The starting design is a 125-residue nanobody set against ribose-5-phosphate isomerase B from the PVC group of bacteria. Every structure and outcome described here is computed, and none has been measured.

Target sequence: MKLVLAADPIALNLKDAILAHVKEKGHDVVDVGSTRETNVDYFDCAQTACKLLQAGQADRAILFCGTGMGMSIIANKFAGITASVVETIHSAKMCRAINDANVLALGSMLWGEWNAKLAVDAFLETELADTLPDFKDYLINAKAKIQAIDEANLRIPSHPTA

Starting nanobody: QVQLVESGGGVVQTGDSLMLSCTVSGHTSDDQVDGWFRQTPRKQREFVAAILGAVDIQIYGNSVKGRFTVSRDNAKNMVYLRMNSLKPEDTAVYFCAVDTSKFTTPMSPSDYKYWGQGTQVTVSS

Residues are numbered sequentially along each chain. The nanobody's CDR3 loop lies along the target strand from Asp28 to Asp31 and reaches the loop beyond it. CDR2 rests on the target helix carrying Thr48, Lys51 and Leu52. From the framework, Phe47 meets target Thr38, Asn62 hydrogen-bonds to the backbone of target Asn39 and Asp41, and Lys65 forms salt bridges with target Asp41 and Asp44.

Each step makes one edit to the baseline, the best nanobody so far.

## Step 1: Met107→Asn

In this model, Met107→Asn appears to leave the nanobody worse at binding the target. The CDR3 methionine lies against target Val32, Gly33 and Thr38, whereas asparagine only grazes that loop. The shorter, polar side chain probably gives up packing without gaining a hydrogen bond in return. Methionine stays.

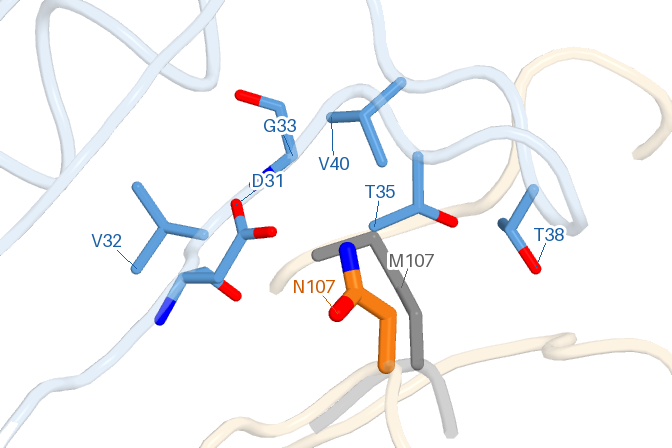
Met107→Asn, with the old side chain in gray, the new one in orange, and target residues including Val32, Gly33 and Thr38 in blue. In every panel, a dashed line is a polar contact in that particular model; the text goes by what most predictions agree on, which may be fewer bonds.

## Step 2: Ile59→Leu

The Ile59→Leu variant shows reduced predicted binding. Isoleucine in CDR2 sits against target Val40 and Thr48, and leucine makes only glancing contact with them. The side chains are equal in size, so the position of the branch is the likely cause. The edit is dropped.

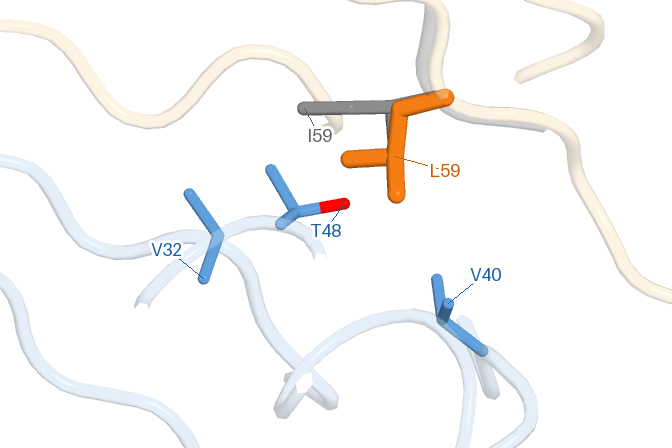
Ile59→Leu beside target Val32, Val40 and Thr48.

## Step 3: Thr105→Ile

What Thr105→Ile produces in the model is weaker binding. Either side chain rests on target Asp31. Elsewhere, binder Thr104 gains a backbone hydrogen bond to that aspartate, while binder Ile57 and Asn62 lose their hold on target Thr48 and Asn39, respectively. These mixed changes give no clear explanation, though a nonpolar group may be a poor neighbour for a carboxylate. The baseline keeps threonine.

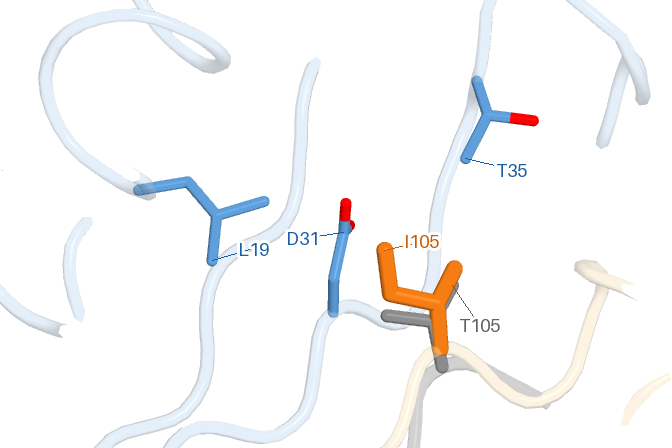
Thr105→Ile with target Leu19, Asp31 and Thr35.

## Step 4: Pro106→Arg

Under Pro106→Arg, interaction with the target is expected to be strongly disfavoured. The CDR3 proline only brushes target Asp31, yet with arginine the nanobody cannot be placed reliably, so there are no new contacts to read. A long, charged side chain may be hard to fit here. The edit is discarded.

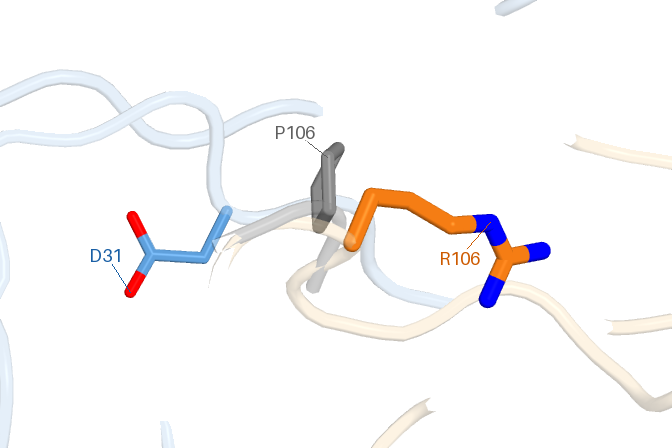
Pro106→Arg with target Asp31.

## Step 5: Phe103→Thr

As modelled, Phe103→Thr leaves the nanobody better at binding the target. Phenylalanine leans on target Asp28, while threonine just skims target Val29. Its neighbours engage more closely: binder Thr104 forms a backbone hydrogen bond with target Asp31, and binder Pro106 settles on target Val30. Removing the bulky ring plausibly lets CDR3 lie better along the strand.

The contacts with target Thr48 and Asn39 that step 3 loses are lost here too, so they alone do not decide the outcome. This variant becomes the baseline.

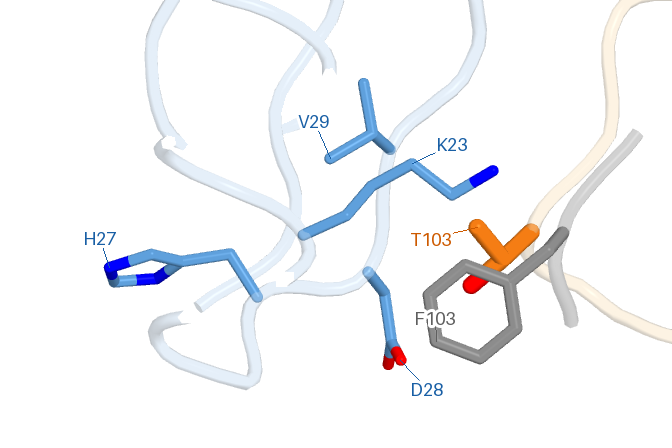
Phe103→Thr with target Lys23, His27, Asp28 and Val29.

## Step 6: Thr104→Ser

The Thr104→Ser variant shows essentially unchanged predicted binding. Serine keeps the backbone hydrogen bond to target Asp31 and adds another to target Val29. Both residues bond through the main chain, which may be why threonine's methyl group matters little. The baseline retains Thr104.

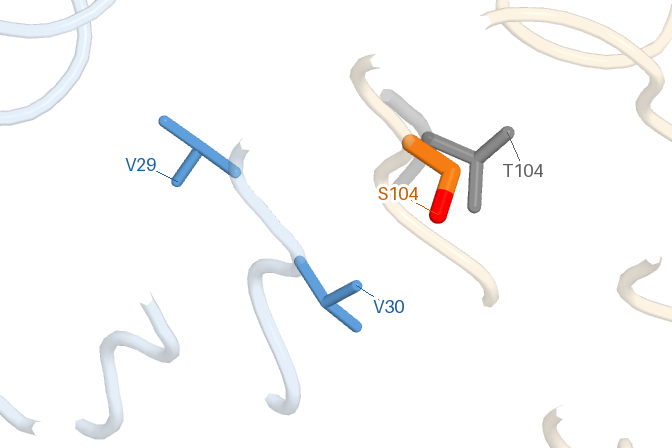
Thr104→Ser next to target Val29 and Val30.

## Step 7: Gln58→Asn

What Gln58→Asn yields is about the same computed binding. Either amide at this CDR2 position scarcely reaches target Thr48, so shortening the side chain probably has little to disturb. Binder Thr105 loses its packing against target Asp31 at no evident cost. Glutamine stays.

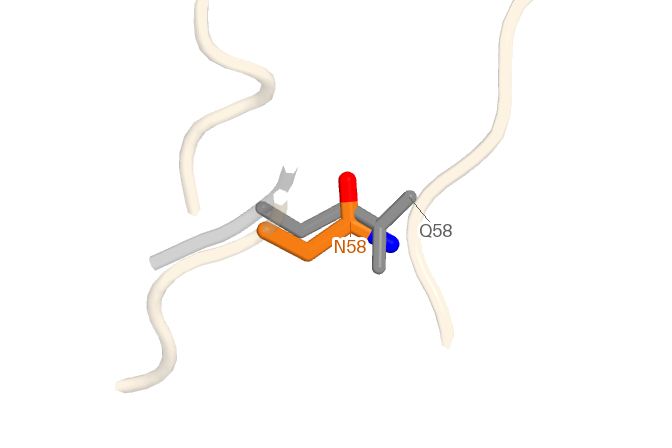
Gln58→Asn, with no target residue close enough to be drawn.

## Step 8: Thr105→Asp

With Thr105→Asp, interaction with the target is predicted to be disfavoured. Threonine sits against target Asp31, whereas aspartate has only faint contact with target Asp31 and Thr35. Repulsion between like charges is a reasonable inference. Since isoleucine also fares worse, the position seems to prefer a small, polar, uncharged residue. The edit is dropped.

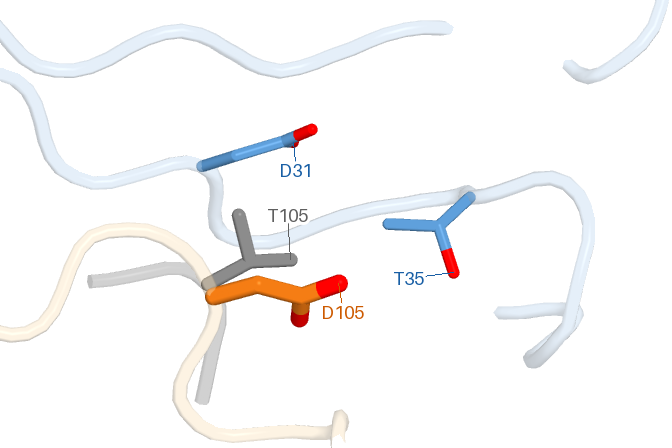
Thr105→Asp near target Asp31 and Thr35.

## Step 9: Thr103→Gly

In this model, Thr103→Gly appears to make the nanobody a poorer binder. Neither residue makes much contact with target Val29, but with glycine, binder Thr104 loses its backbone hydrogen bond to target Asp31. Glycine is flexible, whereas β-branched threonine favours an extended backbone. Read with step 5, this suggests that the position needs a compact side chain that still steadies the loop. Thr103 remains.

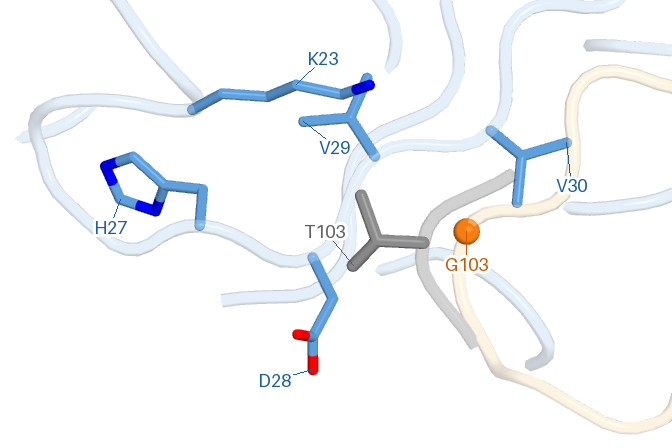
Thr103→Gly with target Lys23, His27, Asp28, Val29 and Val30.

## Step 10: Pro106→Ile

The Pro106→Ile variant shows little change in modelled binding. Isoleucine keeps proline's contact with target Val30 and also reaches target Val32. Unlike proline it has a backbone NH, and its main chain hydrogen-bonds with target Asp31. Binder Lys102 also gains a backbone bond to target Val29. The loss of proline's rigidity may offset these gains. The baseline is unchanged.

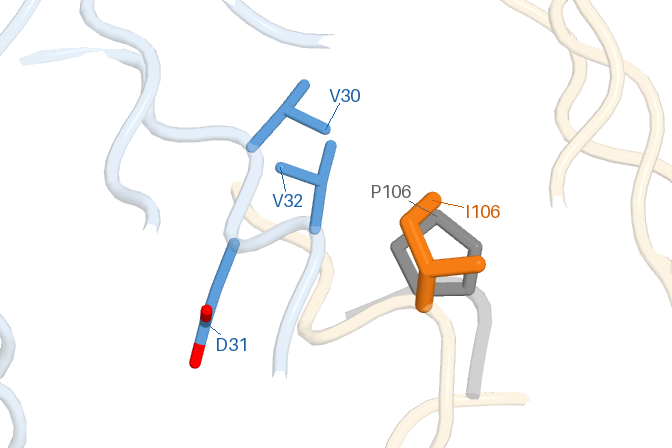
Pro106→Ile beside target Val30, Asp31 and Val32.

## Step 11: Met107→Thr

What Met107→Thr is predicted to produce is largely unaltered binding. In the current baseline, methionine spreads across target Val32, Gly33, Thr35, Thr38 and Val40. Threonine packs only against target Thr38, but also hydrogen-bonds to it through the binder backbone, while binder Thr103 and Thr104 gain contacts along the target strand. These gains, which asparagine does not bring in step 1, may make up for the lost packing. Methionine is retained.

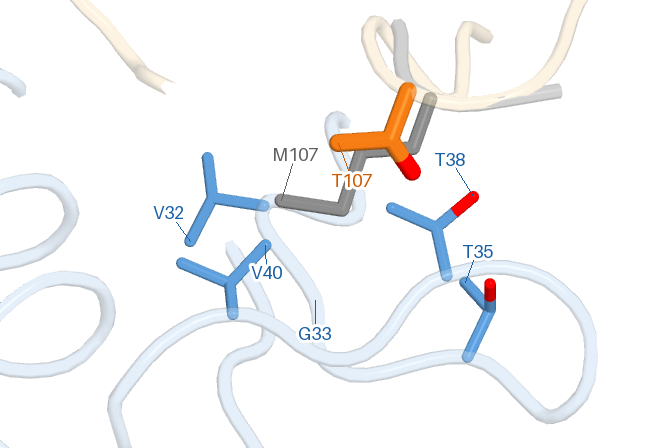
Met107→Thr with target Val32, Gly33, Thr35, Thr38 and Val40.

## Step 12: Val55→Ala

Under Val55→Ala, interaction with the target is expected to be favoured. In the baseline, this CDR2 valine rests against target Gln57. After the edit, the backbones of binder Ala54 and Ala55 hydrogen-bond to that glutamine, so the smaller side chain probably lets the main chain approach.

In CDR3, Thr103 gains a hydrogen bond to the backbone of target Val29 and Thr104 meets target Val30, although Met107 slips off target Val32. Ala55 joins Thr103 in the new baseline.

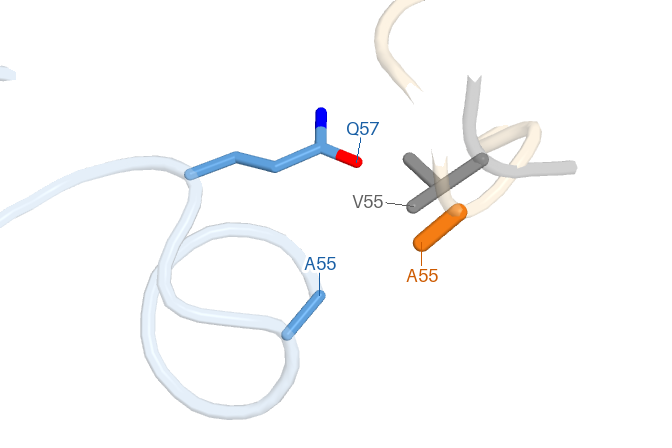
Binder Val55→Ala beside the target's Ala55 and Gln57.

## Step 13: Ile57→Met

As modelled, Ile57→Met leaves the nanobody worse at binding the target. Both side chains lie against target Lys51 and Leu52, but with methionine, binder Ala55 loses its hydrogen bond to target Gln57. The longer, unbranched side chain may shift the neighbouring stretch of CDR2. Isoleucine stays.

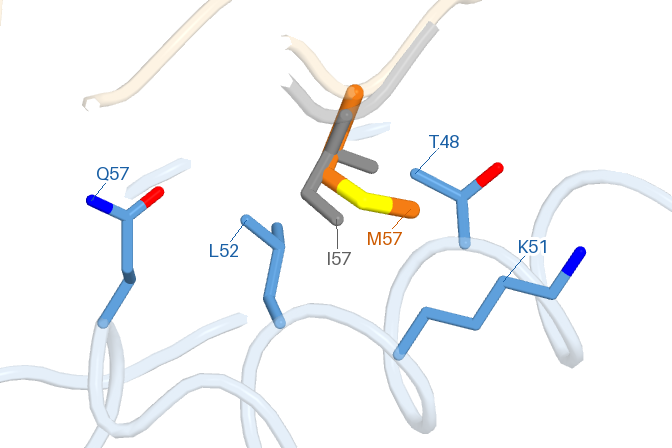
Binder Ile57→Met with target Thr48, Lys51, Leu52 and Gln57.

## Step 14: Pro106→Val

The Pro106→Val variant shows about the same predicted binding as the baseline. Valine trades proline's contact with target Val30 for packing against target Val32 and a backbone hydrogen bond with target Asp31. Elsewhere, some packing is gained and some lost. As with isoleucine, a modest nonpolar side chain seems to be tolerated without benefit. Proline is kept.

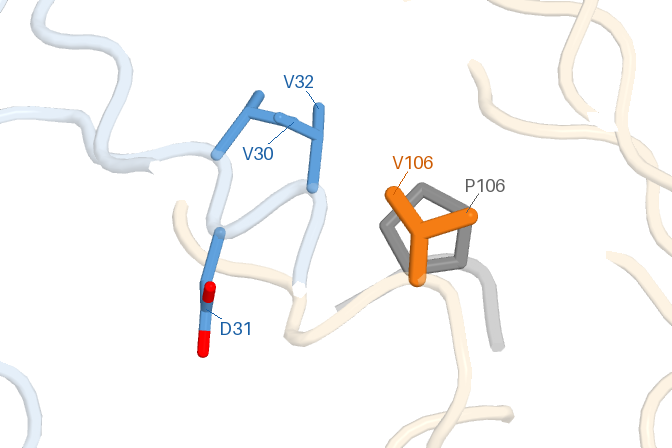
Pro106→Val next to target Val30, Asp31 and Val32.

## Step 15: Met107→Phe

What Met107→Phe produces in the model is much weaker binding. The ring keeps contact with target Gly33, Thr38 and Val40, and exchanges target Thr35 for Val32. Meanwhile binder Ile59 comes away from target Val32, and binder Thr103 loses its hydrogen bond to target Val29. A rigid, bulky ring may displace its neighbours where methionine can bend, though the contacts do not fully explain so large a drop. The edit is discarded.

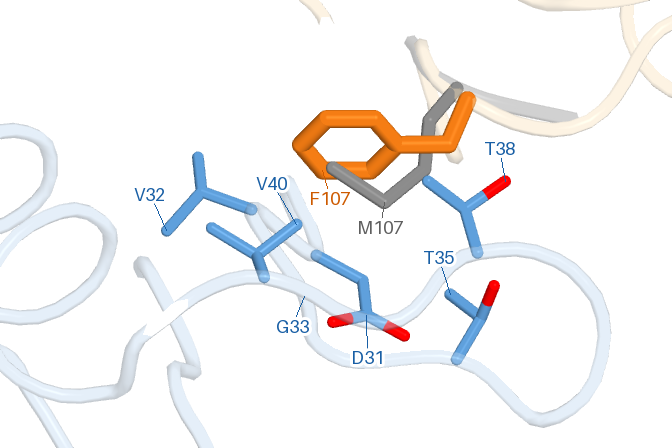
Met107→Phe among target residues including Val32, Gly33, Thr38 and Val40.

## The resulting design

The best design is the baseline set in step 12, which carries Phe103→Thr and Val55→Ala. It is predicted to bind far better than the starting nanobody, and its interface is modelled with confidence.

Final nanobody: QVQLVESGGGVVQTGDSLMLSCTVSGHTSDDQVDGWFRQTPRKQREFVAAILGAADIQIYGNSVKGRFTVSRDNAKNMVYLRMNSLKPEDTAVYFCAVDTSKTTTPMSPSDYKYWGQGTQVTVSS

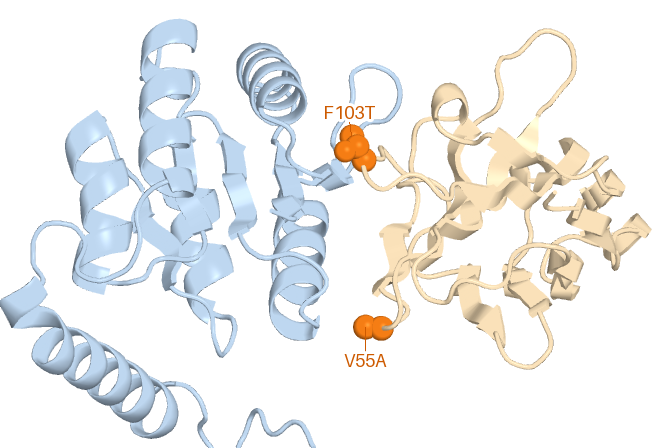
The whole final complex, with the target in pale blue, the binder in pale orange, and the side chains from Phe103→Thr and Val55→Ala as orange spheres.

## What this target wants from a binder

The predictions favour a CDR3 whose backbone pairs with the target strand, as binder Thr104 does with target Val29 and Asp31. Serine serves about as well at that position. Threonine is preferred to phenylalanine or glycine at binder position 103, and to isoleucine or aspartate at 105. Binder position 106 accepts proline, valine or isoleucine, but arginine is best avoided. At 107, flexible methionine or compact threonine suits the target loop around Thr38, whereas asparagine does worse and phenylalanine far worse.

In CDR2, the predictions favour a small residue at 55, with the nearby backbone hydrogen-bonding to target Gln57. Against the target helix, β-branched isoleucine is preferred to methionine at binder position 57 and to leucine at 59. In the framework, Phe47 meets target Thr38, Asn62 bonds to target Asn39, and Lys65 pairs with target Asp41 and Asp44, although no edit tests these positions.

Both retained edits shrink a hydrophobic side chain and bring new backbone hydrogen bonds nearby. On this surface, the predictions favour side chains that leave room for such bonds, and they argue against edits that crowd or loosen the loops that make them.